The target was a nucleoside deaminase from Salinibacterium.

Target sequence: MTAADRPSQITNAMRAALELSADAITAGEFPYGAVVIDAYGVIVGRAHDRVETDDDLTSHAEILAVQDAVRNHGRSLAGCTLVSGVEPCAMCFSAAWTAGVEHLVFGLSMSEMLQLRPDALDEISIDSVALSALTERRISVTSGVLADECRTLWAR

Starting nanobody (numbered sequentially along the chain): QVQLVESGGGLVQAGGSLRLSCAASGIISSIYNMGWYRQAPGKERELVAGIVVSSGETYYADSVKGRFTISRDNAKNTVYLQMNSLKPEDTAVYYCAASRPGRGAPKYWGQGTQVTVSS

Modelled complex:
Amino acid sequence: MTAADRPSQITNAMRAALELSADAITAGEFPYGAVVIDAYGVIVGRAHDRVETDDDLTSHAEILAVQDAVRNHGRSLAGCTLVSGVEPCAMCFSAAWTAGVEHLVFGLSMSEMLQLRPDALDEISIDSVALSALTERRISVTSGVLADECRTLWAR
Amino acid sequence: QVQLVESGGGLVQAGGSLRLSCAASGIISSIYNMGWYRQAPGKERELVAGIVVSSGETYYADSVKGRFTISRDNAKNTVYLQMNSLKPEDTAVYYCAASRPGRGAPKYWGQGTQVTVSS
């Protein structure tokens, strides 16, 4: 079996995150989905939002995916990538950074998502690039992955 | 724990106006934002407009900006949607909905009120 190259690993991870986003809709949540992949592209954590489901304001897809990855991969997520349909908020960025995540990949920026669904309000208005610039250990940021597929889930 | 009751729908000719009302009762303190969604036959339900209860901040779908205005009467816990310059494309069942804080999807829904815009 030929190992997938890095762009294919990222695309596959984003499709998995978007499948989780679709599951969120069925569960009565906004379509937030996320996965964490290791350096080989193996998914080590996955989740969708459970804010309404668990009555827990911090149960964001990104938080839950990082927690799942820590359980499966180990306390340090060095070498790992967080892949989410929508740009993580400041809370989720900080959790991923604290866990040692080195790369962040998303489909839609928060501003792009809010143009489609302004009812999905999030209050801290700072993007991931700006947050990374405030840290000694920079986290790389890649945007726009499968953006059209992300838009379809959020335009509904 | 929160109940929403819509009123004000009806039949109107293109270019006309309607005003929708949504009265909230129950545990009002749990509501972060209230808004209007609409669903035309054979289509997905879509956001129309909303308002953040505490700040009064409003937001609109692009298709209605400049034509629709959302407002709130704090004393009555009632949200209004003033719909001007109505088009046949605005024909739909309009639903009031309310969300709790923390990026929660709309939790509480009204029964819906029909708006029909004839050409």
């Amino acid at each position: 079996m030929t190992a997938a190259d890095r762009p294919s690993q990222i695309t596959n991870a984003m499709r998995a995150a978007l499948e989780l986003s679709a599951d969120a809709i069925t569960a009565g949540e906004f379509p937030y989905g996320a996965v964490v992949i290791d350096a080989y592209g193996v998914i080590v954590g996955r989740a969708h939002d459970r804010v309404e489901t668990d009555d827990d304001l911090t149960s964001h897809a990104e938080i839950l995916a990082v927690q799942d990855a820590v359980r499966n991969h180990g306390r340090s997520l060095a070498g790992c990538t967080l892949v989410s349909g929508v740009e993580p908020c400041a809370m989720c960025f900080s959790a991923a950074w604290t866990a040692g995540v080195e790369h962040l990949v998303f489909g839609l920026s928060m501003s792009e998502m809010l143009q489609l669904r302004p009812d999905a309000l999030d209050e801290i208005s700072i993007d991931s690039v700006a947050l990374s610039a405030l840290t000694e250990r920079r986290i790389s940021v890649t945007s726009g992955v499968l953006a059209d597929e992300c838009r379809t889930l959020w335009a509904r | 724990q929160v109940q929403l009751v819509e009123s004000g729908g009806g039949l109107v000719q293109a270019g006309g106006s309607l005003r929708l009302s949504c009265a909230a009762s129950g545990i009002i303190s749990s509501i972060y934002n209230m808004g209007w969604y609409r669903q035309a036959p054979g289509k997905e339900r879509e956001l129309v407009a909303g308002i953040v209860v505490s700040s009064g901040e409003t937001y609109y779908a692009d298709s209605v900006k400049g034509r629709f205005t959302i407002s709130r009467d704090n004393a009555k816990n009632t949200v209004y949607l003033q719909m001007n310059s109505l088009k046949p494309e605005d024909t739909a069942v309009y639903y009031c909905a309310a969300s709790r804080p923390g990026r929660g999807a709309p939790k509480y829904w009204g029964q819906g009120t029909q708006v029909t815009v004839s050409s």

All structures and effects on binding described here were computed rather than measured, and however plausible, they remain predictions.

## Variant 1

The mutation Y59→I, in the binder's CDR2, was predicted to be severely damaging. Isoleucine still lay against target P118 and D119, as tyrosine had, but binder L47 lost its hold on that pair and binder Y32 left target L121. A new salt bridge from binder R103 to target E123 did not compensate. The broad aromatic ring may have seated this target loop in a way that a shorter, branched side chain could not.

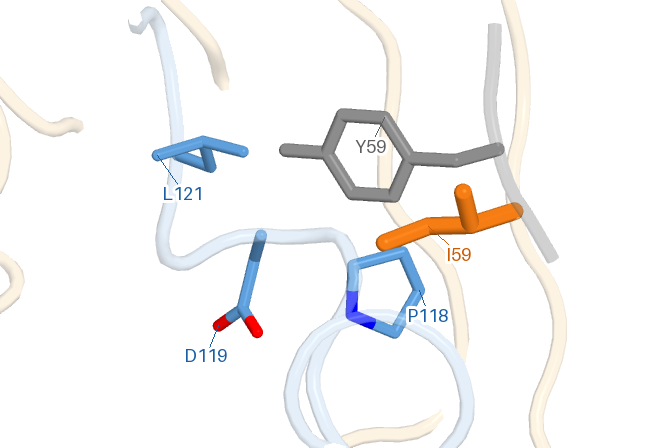
Y59→I beside target P118, D119 and L121, with the old side chain gray, the new one orange and target residues blue. The close-ups each come from a single predicted structure, whose polar contacts are dashed; some don't hold up in repeat predictions, and the text doesn't count them.

## Variant 2

Combining Y59→R with A105→W in CDR3 gave a variant that underperformed the incumbent badly in silico. R59 traded packing on target P118 and D119 for a hydrogen bond to the P118 backbone. W105, despite its bulk, kept only target F30 of the E29 and F30 pair that alanine had touched. Binder Y32, L47 and P106 also lost contacts, although P101 gained one with target L57. Either mutation could have disturbed the fit.

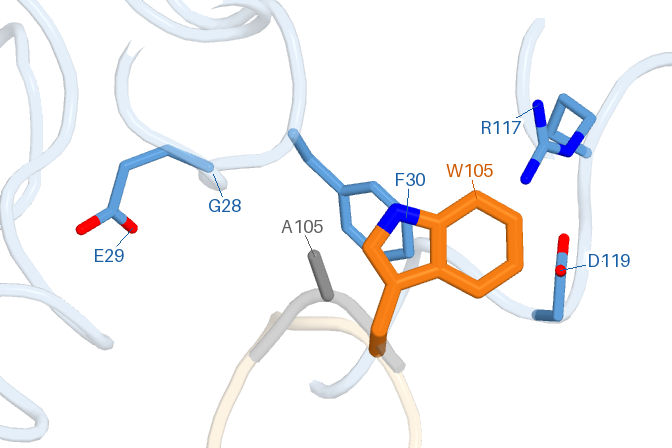
A105→W near target G28, E29 and F30.

## Variant 3

S55→R in CDR2 and A105→P were together computed to be favorable, and both were carried forward. P105 extended alanine's packing on target E29 and F30 to G28, while binder P106 let go of F30. Proline offers a compact nonpolar surface and restricts the backbone, which may have suited this loop. Neither serine nor arginine at 55 made a persistent contact, but the contributions of the mutations could not be separated.

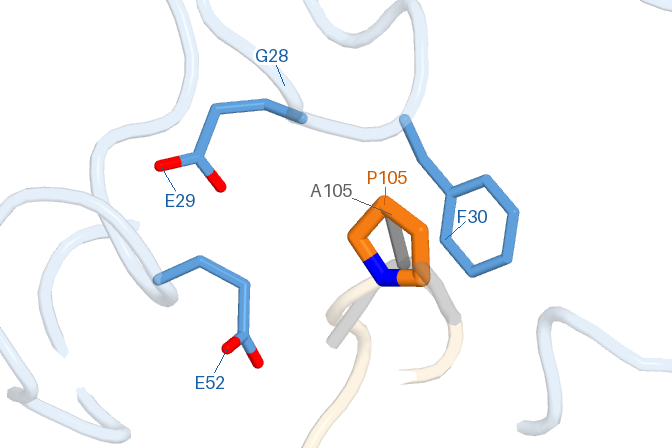
A105→P beside target G28, E29 and F30.

## Variant 4

N33→D in CDR1, Y59→S and G102→E in CDR3 were jointly predicted to be highly damaging. The variant could not be placed reliably on the target, so its contacts were unknown. In the incumbent, N33 had grazed target D119 and L121, G102 had grazed L57, and Y59 had rested on P118 and D119. Removing that ring while bringing carboxylates to an acidic surface was a plausible cause.

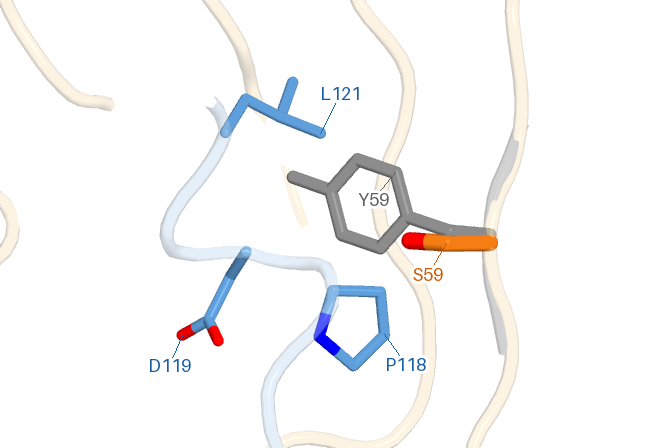
Y59→S near target P118, D119 and L121, with the variant laid onto the earlier design's pose.

## Variant 5

With Y59→E and the CDR3 mutation P101→I, the binder underperformed in silico. I101 packed on target L57, which proline had only brushed. E59, however, gave up tyrosine's packing on target P118 and D119 and kept only glancing contact with P118 and L121. The cost of a charged group near D119, in place of a ring, may have outweighed any hydrophobic gain.

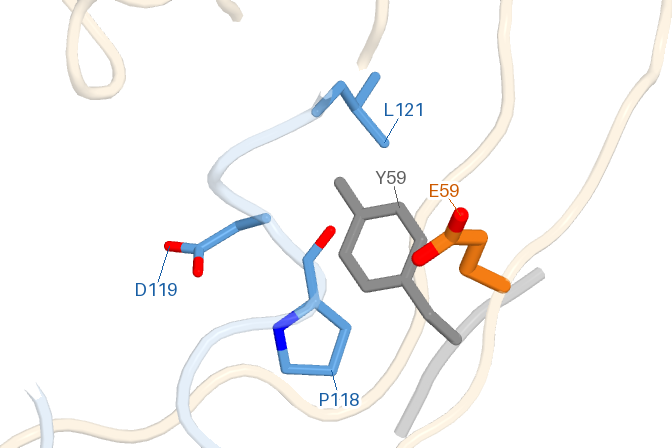
Y59→E near target P118, D119 and L121.

## Variant 6

The binder mutations Y32→F, R100→L and R103→S were computed to be strongly unfavorable as a set. Lacking a hydroxyl, F32 merely packed on target E123, to which tyrosine had been hydrogen-bonded in the incumbent. L100 lost the salt bridges to target E52 and D55.

R103 had packed on the target's Y32 and H60, hydrogen-bonded to H60 and paired with D49 and E62, whereas serine only skimmed F30. Binder P105 also slipped off target G28. Stripping CDR3 of its charge complementarity was the likeliest explanation, though no mutation was isolated.

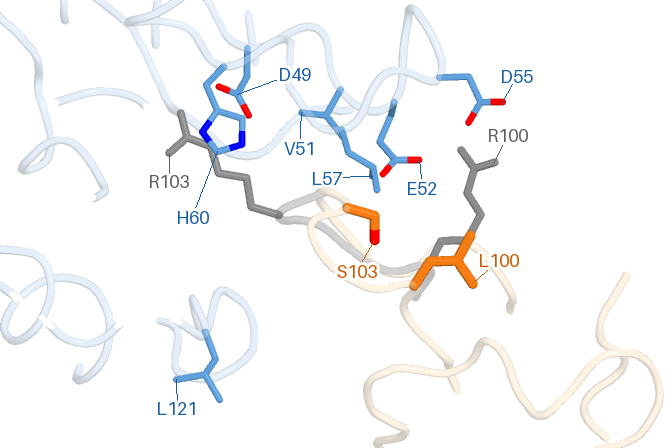
R103→S and R100→L among target D49, E52, D55 and H60.

## Variant 7

On its own, N33→R outperformed the incumbent in silico and was retained. Where asparagine had scarcely reached target D119 and L121, arginine packed on D119 and hydrogen-bonded to the L121 backbone. Binder R55, previously without a partner, now formed a salt bridge with target D122. A long, positively charged hydrogen-bond donor appeared well matched to this acidic loop and its backbone carbonyls.

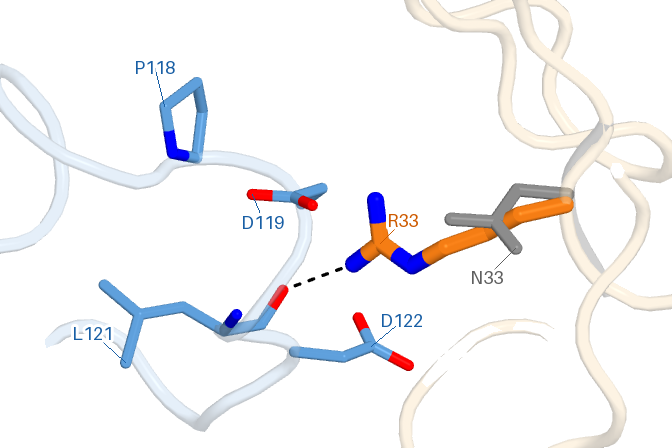
N33→R beside target P118, D119, L121 and D122.

## Variant 8

A variant bearing R33→G, Y59→D and P105→D was predicted to suffer heavy damage. No dependable binding arrangement emerged. The mutations removed the side chains that had engaged target D119 and L121, P118 and D119, and G28 to F30, respectively. They also put aspartates at positions that had faced target D119 and E29, where repulsion would be expected.

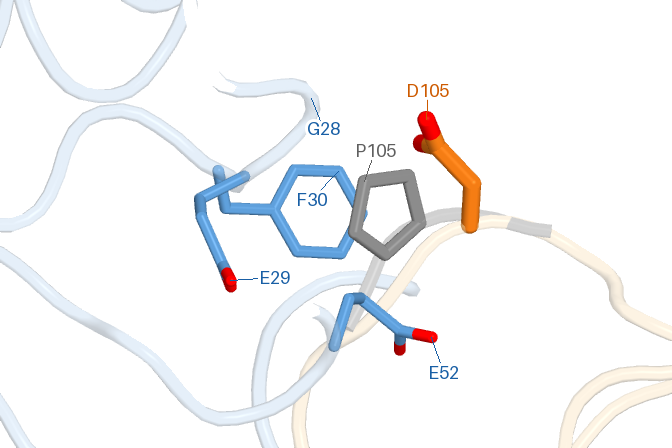
P105→D near target G28, E29 and F30.

## Variant 9

R33→A, P101→A and P105→S together underperformed by a wide margin in silico. A33 made no lasting contact, and the links from binder Y32 and R55 to target D122 vanished too. A101 only grazed target L57, on which proline had packed. S105 preserved packing on target E29 and F30 and hydrogen-bonded to the G28 backbone, so the lost grip around position 33 seemed the more probable cause.

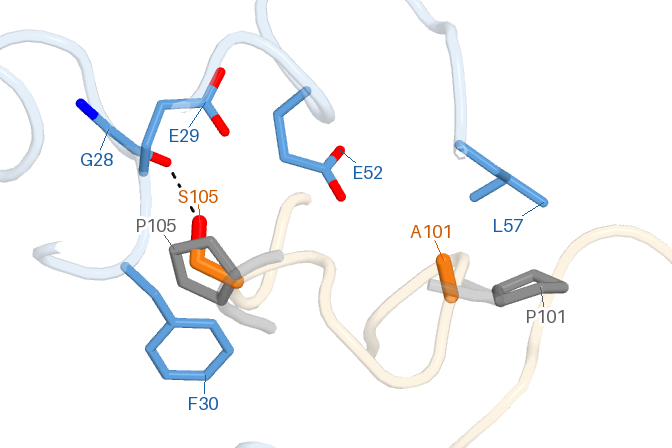
P105→S and P101→A near target G28, E29, F30 and L57.

## Variant 10

The CDR2 mutations V52→I and G56→D, together with P101→S, were predicted to be advantageous, and this variant became the incumbent. The slightly larger I52 reached target D122, which valine had not steadily touched. S101 exchanged packing on target L57 for a hydrogen bond to E52, while position 56 remained without a regular partner.

Binder R33 added a hydrogen bond to the target's D119 backbone, and binder G102 formed a backbone-to-backbone bond with target L121. Releasing the proline may have let CDR3 settle closer, but the credit belonged to the combination.

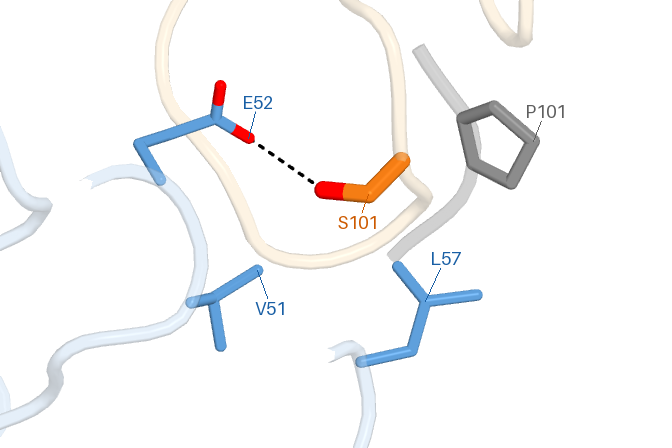
P101→S near target V51, E52 and L57.

## Variant 11

The charge reversal R33→E was computed to be very unfavorable. Glutamate still packed on target D119, but could not donate arginine's hydrogen bonds to the backbone of P118, D119 and L121. Binder I52 and R55 lost target D122, and S101 lost E52. New contacts from binder Y32 to the target's L121 backbone and from R103 to V51 did not offset this. The lone mutation suggested that position 33 depended on donor groups and charge as well as reach.

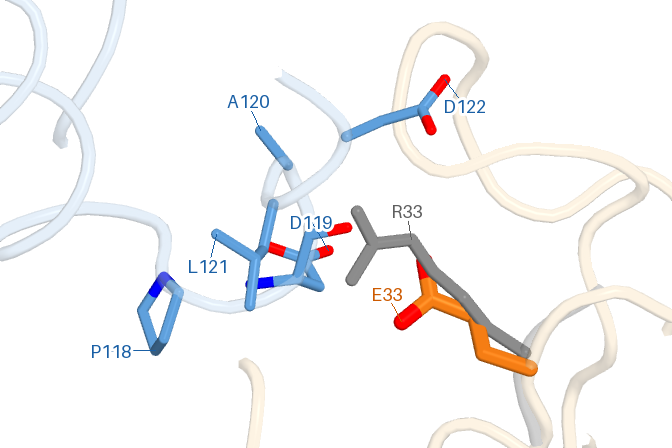
R33→E beside the target loop from P118 to D122.

## Variant 12

Pairing Y59→F with R103→S was predicted to be deeply damaging. Phenylalanine kept tyrosine's packing on target P118 and D119. S103 touched only target V51, abandoning the target's Y32 and H60 and the salt bridges to D49, E62 and E123. Binder R33 lost its bonds to the P118 and L121 backbone, and I52 left D122. The contacts pointed chiefly to the missing arginine, although a role for the tyrosine hydroxyl was not excluded.

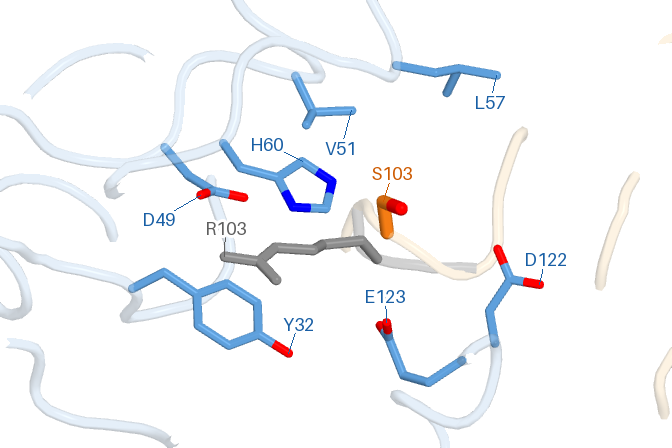
R103→S among target Y32, D49, V51, H60 and E123.

## Variant 13

R33→N, R103→N and G104→V collectively fell far short of the incumbent in silico. The complex was too uncertain for its contacts to be read. Short, neutral asparagines replaced the arginines that had held the target's P118 to L121 backbone and its acidic pocket. Valine may also have strained CDR3, where glycine had lightly touched target F30 and E52.

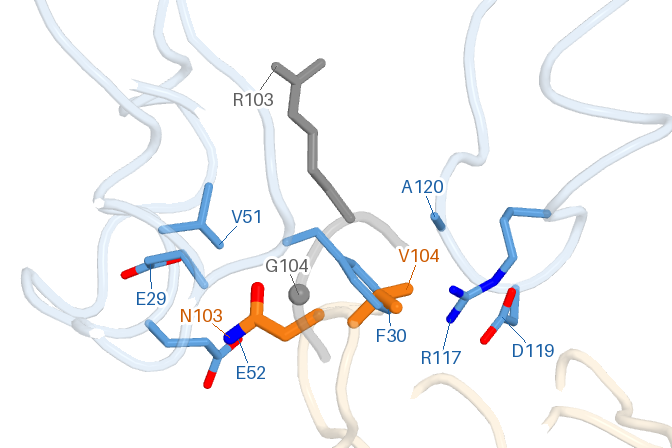
R103→N and G104→V near target E29, F30, V51 and E52, with the variant laid onto the earlier design's pose.

## Variant 14

G102→A with R103→Y was computed to be markedly unfavorable. A102 shifted its backbone hydrogen bond from target L121 to D122 and packed there. Y103 packed on target H60 and L121 but formed none of arginine's salt bridges. Binder Y37 and S101 gained packing, on target D119 and L57 respectively, yet R33 and S101 lost hydrogen bonds. Aromatic bulk was apparently no substitute for charge, though the alanine may have contributed.

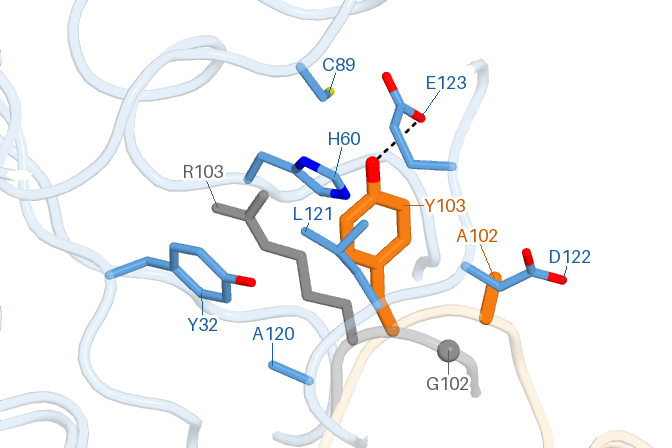
R103→Y and G102→A near target Y32, H60, L121, D122 and E123.

## Variant 15

The CDR3 mutation K107→R was predicted to be tolerated, with essentially no change, and was not carried forward. Arginine formed a salt bridge with target E52, which lysine had only approached, while binder S101 lost its hydrogen bond to that glutamate. One interaction seemed simply to replace another.

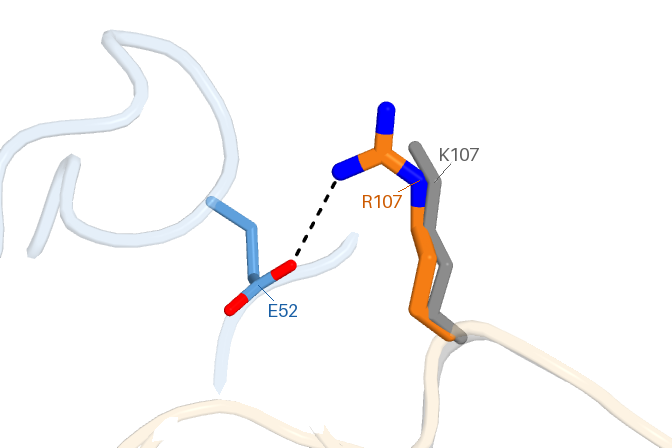
K107→R beside target E52.

## The final design

Variant 10 was the best overall, carrying N33→R, V52→I, S55→R, G56→D, P101→S and A105→P. It far outperformed the starting nanobody in silico, with a confidently modelled interface.

Final sequence: QVQLVESGGGLVQAGGSLRLSCAASGIISSIYRMGWYRQAPGKERELVAGIIVSRDETYYADSVKGRFTISRDNAKNTVYLQMNSLKPEDTAVYYCAASRSGRGPPKYWGQGTQVTVSS

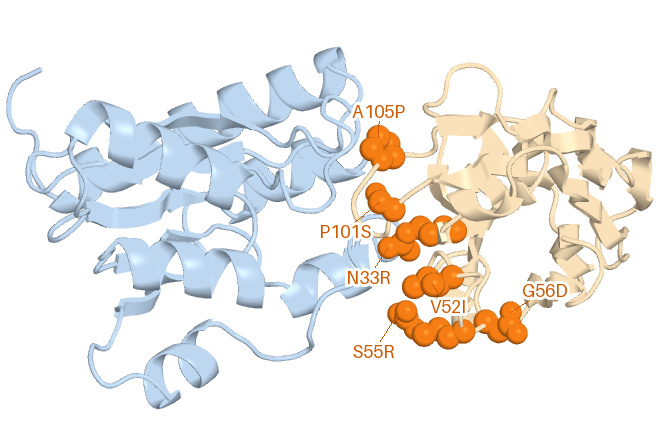
The whole final complex, with the target pale blue, the binder pale orange and side chains that differ from the start as orange spheres.

## What the target wanted

The predictions favored positive charge placed precisely against an acidic surface. Binder R103 reached target D49, E62 and E123 beside H60, and R100 paired with E52 and D55, although neither arginine was mutated alone. The clearest isolated evidence was for arginine at binder position 33, donating hydrogen bonds to the backbone of target P118, D119 and L121.

Around these anchors, the predictions favored tyrosine at binder position 59 on target P118 and D119, supported by framework Y37 and L47, with binder Y32, I52 and R55 gathered at target D122. Compact CDR3 residues completed the fit: S101 bonded to target E52, G102 to the L121 backbone, and P105 rested on E29 and F30.

The changes to avoid, on these predictions, were an acidic residue at binder position 33, loss of the ring at 59 and replacement of R103. Acidic residues at 59, 102 or 105 and tryptophan at 105 also fared poorly, though only in combinations, whereas aspartate was accommodated at the noncontacting position 56.